# Editing a minibinder against a Paramecium Roadblock/LAMTOR2 domain-containing protein

Target sequence: MQNNLVLQKFLQNNPFIEGIVLMDKEGIEIIAAFQNENSKLRTGAQSLMYVVAIQQCNENLRKLSDSETKQITLVYDEWIIYFEIWTHTILIFYCNIKANIESLKQLGQDLKRILSPYNDLLEKQQK

Starting binder sequence: SVDPSGPYIKITPLVKPSAKSAADLPAQEIDVVIPLNPGETPEEFFEDNIDEFLEKAREAAKEAGFKVKDN

Predicted starting complex, target first:
């Protein structure tokens, strides 16, 4: 709850980002912040579907080469959804269609410095 | 470099050298962009179109100089 303040300040500086979610590789939300408390983007069922899709993508990529995806960007008519895949967590930006897609990668890296302790804790706990 | 005009998915693998690839190449991010069918979800994409994604990813990796694994 209190850790939400960092994400809320980040949203204030980035108005085209409607929501930020950090979740684990099983789709469980760790921390989230949204510009609007009543955002429909906050549904948990969609998070699980995205996790499954990401895992299928990576499993197939490993069969082709020693590779895995680090970013996925979905561009729909009204929304851009950006995923950054870390070792034990997934960062999601729910963005207005006017967001600058090229900047989302840098913003994800900026947040990685702040949010990496959550990923590190999961590494210790996932035994 | 030009994204599709309708909905699309962009997947950016980090391709790494392996024992069978060009060992002197650094790991590279390679963009694979595929248009989504109208109303298609990401889950439907991966169920129905994974072969298309993998073929494009294989081609992009080969163009960057990596030797990809056999099927």

All structures and binding outcomes here were predicted by computation, and none were measured.

## Design 1: Tyr8Arg + Phe46Leu

With Tyr8Arg + Phe46Leu, predicted binding came out weaker than for the starting design. Originally, Tyr8 on the binder's strand paired its backbone with target Val75 and rested against it, while Phe46 on the binder's helix touched target Ala53 and Cys57. The edited binder could not be placed reliably, so its contacts offered no explanation. Both edits were dropped.

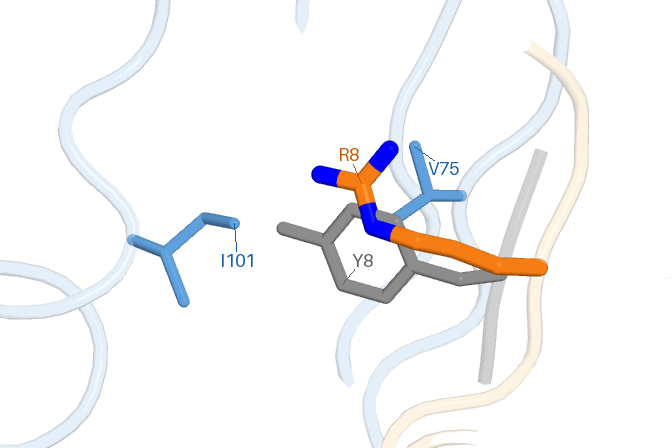
Tyr8Arg beside target Val75 and Ile101, with the old side chain gray, the new one orange and target residues blue. Here and below, any dashes link polar atoms that lie close in one sampled model; the discussion ignores those that don't recur across predictions.

## Design 2: Glu40Gln + Glu47Asp

The Glu40Gln + Glu47Asp variant was predicted to gain affinity over the starting design. In a binder loop, Glu40 had only grazed target Tyr76, whereas the neutral Gln40 hydrogen-bonded to it through its backbone. Neighbouring binder Thr41 also gained contact with target Met49. Helix position 47 made no lasting contact with either side chain. A better-seated loop may explain the gain, although the edits were never separated. Both were carried forward.

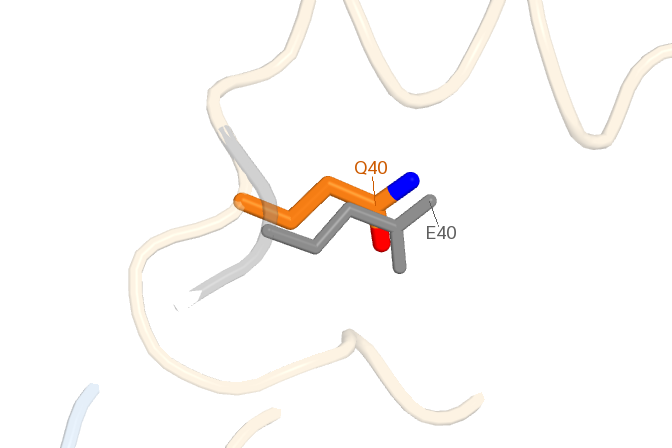
Glu40Gln, with no target residue close enough to be drawn.

## Design 3: Tyr8His

Tyr8His weakened predicted binding relative to the best design so far. Like tyrosine, the smaller histidine lay against target Val75 and kept the backbone hydrogen bond to it. The contacts therefore did not explain the loss, and Tyr8 stayed.

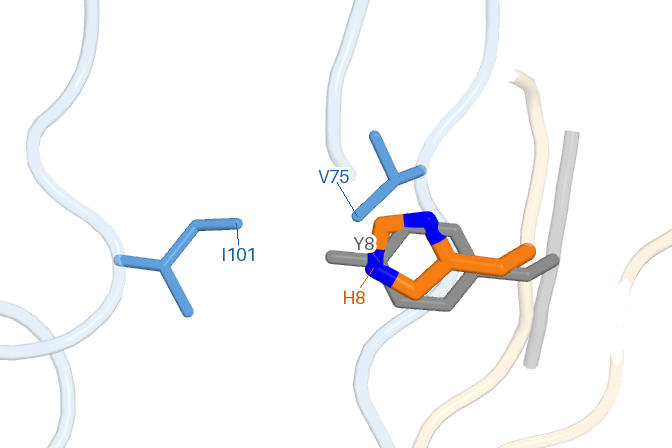
Tyr8His near target Val75 and Ile101.

## Design 4: Lys10Ile + Pro13Ala

As modelled, the Lys10Ile + Pro13Ala variant engaged the target less strongly than the best design so far did. On the binder's strand, Ile10 retained the backbone pairing with target Thr73 and added packing against it, while Ala13 touched target Leu61 as proline had.

The neighbours shifted too. Binder Thr12 gained contact with target Gln71, and binder Lys16 with target Asp66, but target Thr69 lost its packing with binder Ile11 and its hydrogen bond with Thr12. Proline restricts the backbone, so removing it may have let the strand settle differently, though neither edit was isolated. Both were discarded.

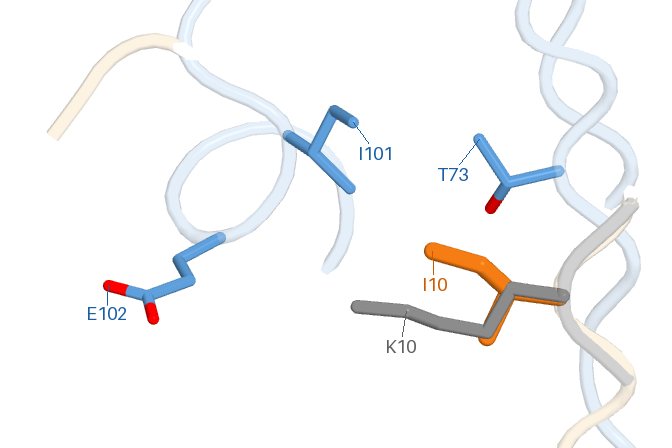
Lys10Ile with target Thr73, Ile101 and Glu102.

## Design 5: Tyr8Phe + Phe53Asp

Tyr8Phe + Phe53Asp left the binder's predicted hold far looser than that of the best design so far. No dependable model of the complex emerged. The first edit merely removed a hydroxyl from the ring beside target Val75. The second replaced a ring on the binder's helix, previously against target Cys57 and Leu61, with a short, charged side chain. Burying a carboxylate on a nonpolar surface is costly, making Asp53 the likelier, though unproven, cause. Neither edit was kept.

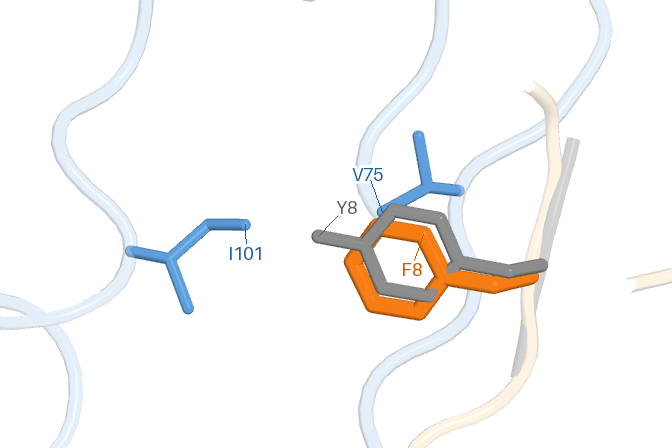
Tyr8Phe alongside target Val75 and Ile101.

## Design 6: Lys69Arg

Against the target, the Lys69Arg variant was predicted to perform worse than the best design so far. Lys69, in the binder's terminal loop, had hydrogen-bonded to the backbone of target Arg62 and lain along target Lys63, Leu64 and Ser65. Arginine preserved only the packing and backbone pairing with Leu64. Despite carrying the same charge, its broader tip perhaps fitted this helix end less well in this particular binder. Lys69 remained.

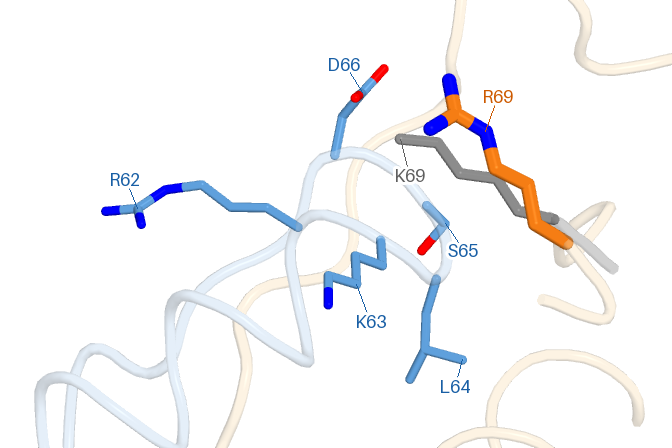
Lys69Arg beside the target stretch from Arg62 to Asp66.

## Design 7: Tyr8His + Ile11Val

With Tyr8His + Ile11Val, computed binding came out about equal to the best design so far. Binder His8 kept the contacts with target Val75. Further along the strand, Val11 reached target Cys57, Thr69 and Ile72 just as the slightly longer isoleucine had. Since Tyr8His alone had been unfavorable, valine may have compensated, but the contacts did not show how. The pair was not adopted.

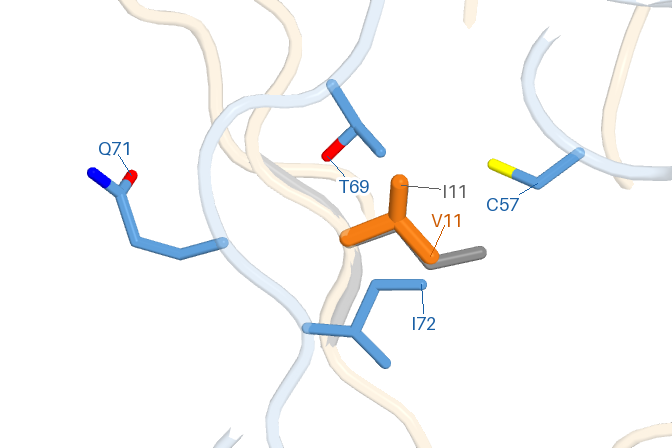
Ile11Val among target Cys57, Thr69, Gln71 and Ile72.

## Design 8: Asn71His

The Asn71His variant was expected to lose affinity compared with the best design so far. The binder's last residue had no stable target contact before or after. Elsewhere, binder Pro42 gained contact with target Tyr76, but binder Gln40 lost its hydrogen bond there, and binder Ile11 and Thr41 parted from target Cys57 and Met49, respectively. Those losses may account for the result, although their link to the edit was unclear. Asn71 was retained.

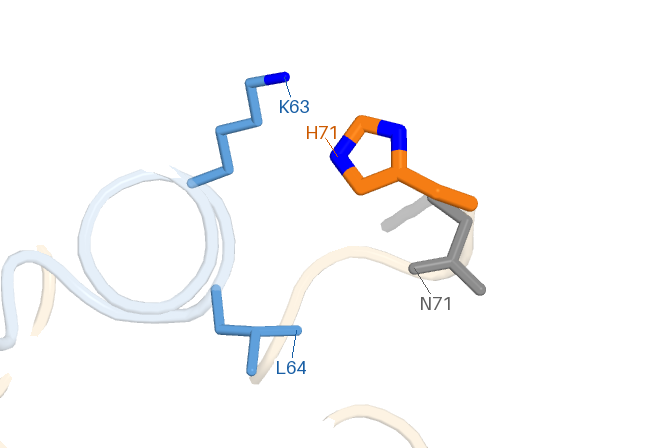
Asn71His with target Lys63 and Leu64.

## Design 9: Pro42Leu

Pro42Leu improved predicted binding over the best design so far. At the start of the binder's helix, proline had touched target Tyr50 and Leu74. Leucine kept both and also reached target Ala53 and Phe83. Its longer, branched side chain probably filled more of the hydrophobic space between the target's helix and sheet, outweighing the lost contacts of binder Ile11 with target Cys57 and binder Thr41 with target Met49. The edit was carried forward.

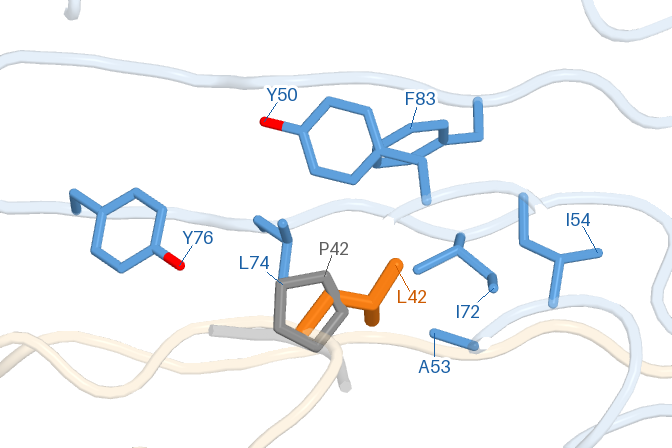
Pro42Leu amid target residues including Tyr50, Ala53, Leu74 and Phe83.

## Design 10: Ile50Gly

In the prediction, the Ile50Gly variant engaged the target more strongly than the best design so far did. Ile50 on the binder's helix had leaned on target Asn60, which glycine scarcely reached. Binder Phe53 took up contact with Asn60, while binder Leu54 switched from it to target Lys63 and Leu64. Glycine usually destabilizes a helix, but removing bulk opposite a polar residue may have let the two helices fit together better. Gly50 was kept.

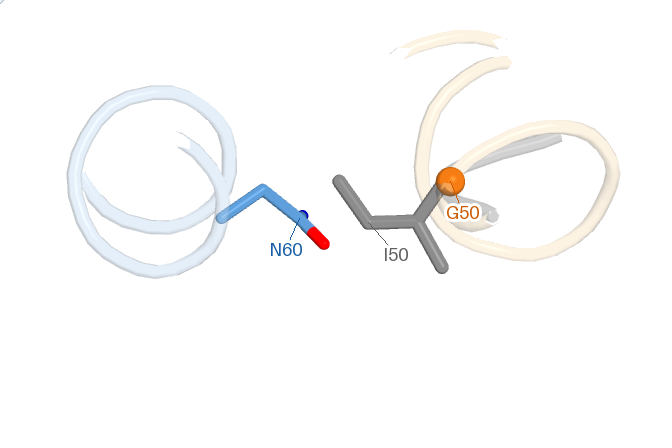
Ile50Gly opposite target Asn60.

## Design 11: Glu43Leu + Ala61Met

Glu43Leu + Ala61Met left the modelled hold tighter than that of the best design so far. Near one end of the binder's helix, Glu43 had touched only target Met49, whereas Leu43 also covered target Val52 and Ala53. Near the other, Ala61 had just brushed target Leu64, whereas Met61 settled against it and target Ser65.

Binder Leu54 traded target Lys63 for Asn60, binder Phe46 lost target Gln56, and binder Thr12 lost its hydrogen bond to target Thr69. Broader hydrophobic coverage plausibly outweighed these losses, although each edit's share was unknown. Both were carried forward.

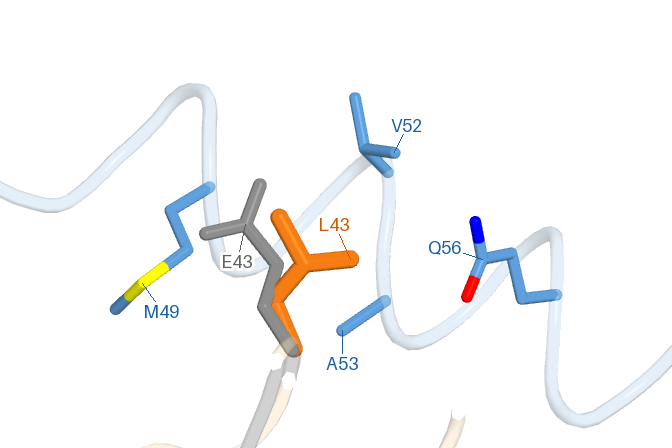
Glu43Leu facing target Met49, Val52, Ala53 and Gln56.

## Design 12: Lys10Thr

Against the target, the Lys10Thr variant was computed to perform on par with the best design so far. Both residues paired with target Thr73 through backbone atoms, which probably explains why threonine, a good strand former, was tolerated without adding anything. Lys10 stayed.

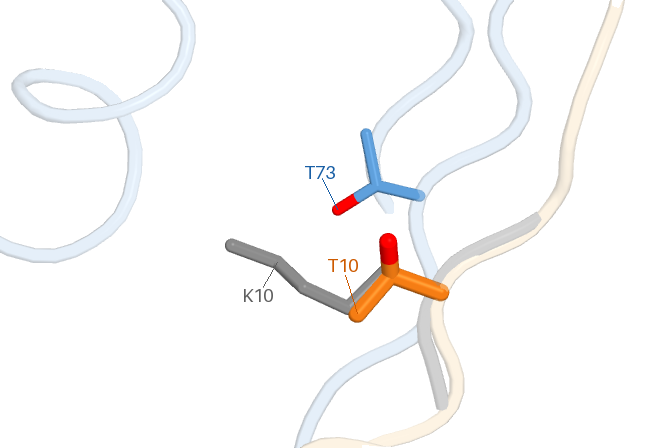
Lys10Thr across from target Thr73.

## Design 13: Lys10Thr + Ile11Val

With Lys10Thr + Ile11Val, predicted binding came out roughly level with the best design so far. Binder Thr10 maintained the backbone bond to target Thr73, and binder Val11 met target Ile72 as isoleucine had. Both new residues are beta-branched and suit an extended backbone, consistent with the undisturbed pairing. Neither was adopted.

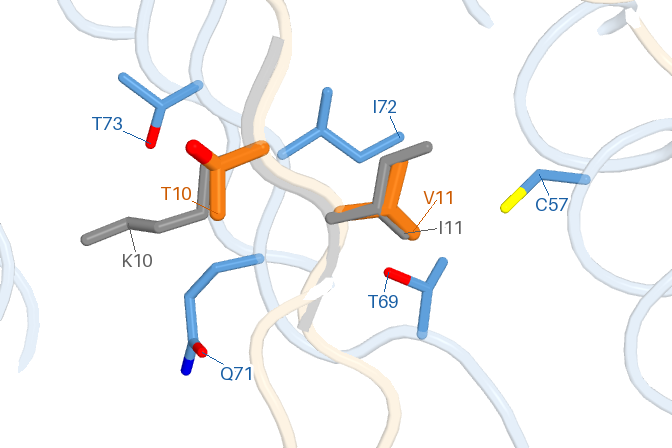
Lys10Thr + Ile11Val with target Cys57, Thr69, Gln71, Ile72 and Thr73.

## Design 14: Tyr8His + Lys69Arg

The Tyr8His + Lys69Arg variant was predicted to keep about the affinity of the best design so far. Binder His8 preserved the contacts with target Val75. This time binder Arg69 retained lysine's contacts with target Arg62, Lys63 and Leu64, and also touched target Ser65 and hydrogen-bonded to its backbone. Each edit had been unfavorable alone in an earlier binder, suggesting that their effects depended on the surrounding sequence. The pair was set aside.

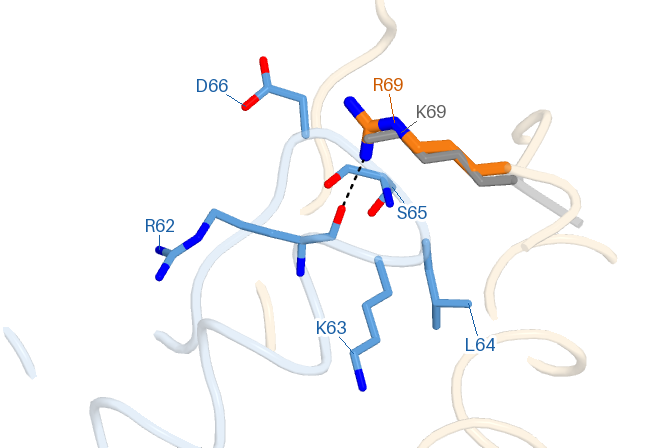
Lys69Arg alongside target Arg62, Lys63, Leu64, Ser65 and Asp66.

## Design 15: Tyr8Arg + Phe46Val

Tyr8Arg + Phe46Val had essentially no effect on predicted binding relative to the best design so far. Binder Arg8 still paired with and rested against target Val75. On the binder's helix, Val46 kept target Cys57 but exchanged target Ala53 for Gln56. Binder Ile11 regained Cys57, while binder Leu43 and Phe53 lost target Val52 and Asn60, respectively. Neither replaced ring appeared essential in this binder, but the edits were not carried forward.

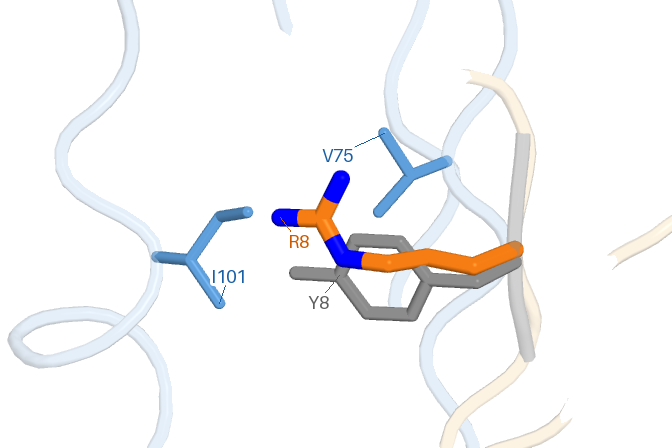
Tyr8Arg next to target Val75 and Ile101.

## Design 16: Leu42Val + Phe46Ile

As modelled, the Leu42Val + Phe46Ile variant engaged the target about as strongly as the best design so far did. Binder Val42 held target Tyr50, Ala53 and Leu74 but fell short of target Ile72 and Phe83. Binder Ile46 kept target Cys57 and swapped Ala53 for Gln56, and binder Phe53 lost target Asn60. New contacts from binder Lys10 to target Thr73 and binder Ile11 to target Cys57 may have balanced the losses. Neither edit was kept.

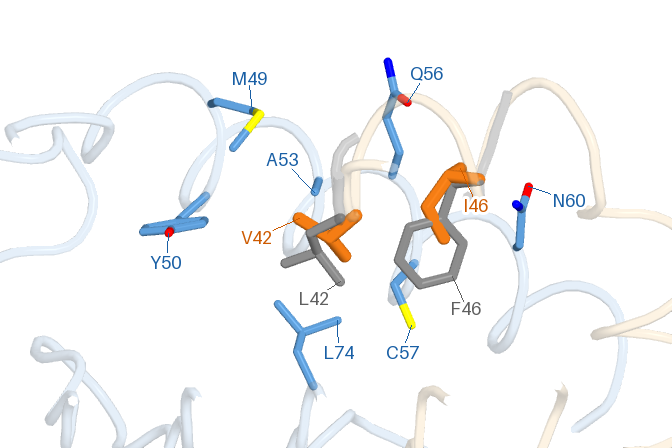
Leu42Val + Phe46Ile with target residues including Tyr50, Ala53, Gln56, Cys57 and Leu74.

## The resulting binder

Design 11 was the best overall, combining Glu40Gln + Pro42Leu + Glu43Leu + Glu47Asp + Ile50Gly + Ala61Met. Its predicted binding was far better than the starting design's, and its interface was modelled with confidence.

Final binder sequence: SVDPSGPYIKITPLVKPSAKSAADLPAQEIDVVIPLNPGQTLLEFFDDNGDEFLEKAREAMKEAGFKVKDN

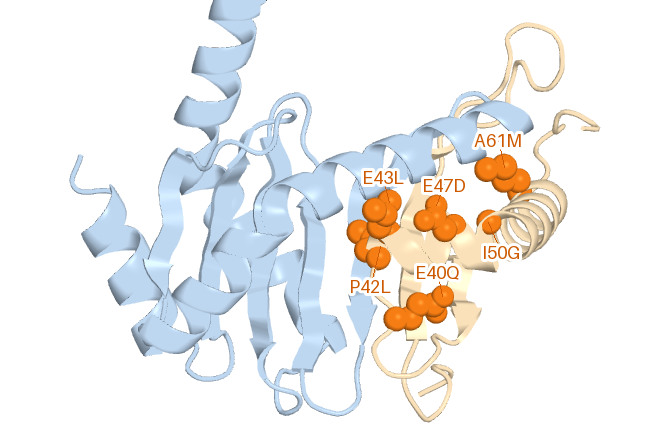
The final complex, with the target pale blue, the binder pale orange and side chains that differ from the start as orange spheres.

## What this target wants from a binder

The predictions favored a binder that paired a strand with the target's sheet and laid a helix along the target's helix. Binder positions 8, 10, 12, 14 and 16 supplied backbone hydrogen bonds, while nonpolar Ile9, Ile11 and Pro13 covered target Ile72, Leu74 and Leu61. From the binder's loops, Gln40 hydrogen-bonded to target Tyr76, Glu29 formed a salt bridge with target Lys105, and Lys69 held the end of the target's helix.

On the binder's helix, the predictions favored leucine at 42, reaching between the target's helix and sheet, and, as a pair, leucine at 43 and methionine at 61, covering the surfaces around target Met49 and Leu64. They preferred glycine to isoleucine at 50, opposite target Asn60. Smaller hydrophobic residues at 42 and 46 were tolerated in paired edits to the final binder.

The clearest thing to avoid, though inferred from a paired edit, was a negative charge in place of binder Phe53, against target Cys57 and Leu61. The predictions also disfavored Lys10Ile + Pro13Ala and Asn71His, while designs edited at binder position 8 or 69 were at best neutral.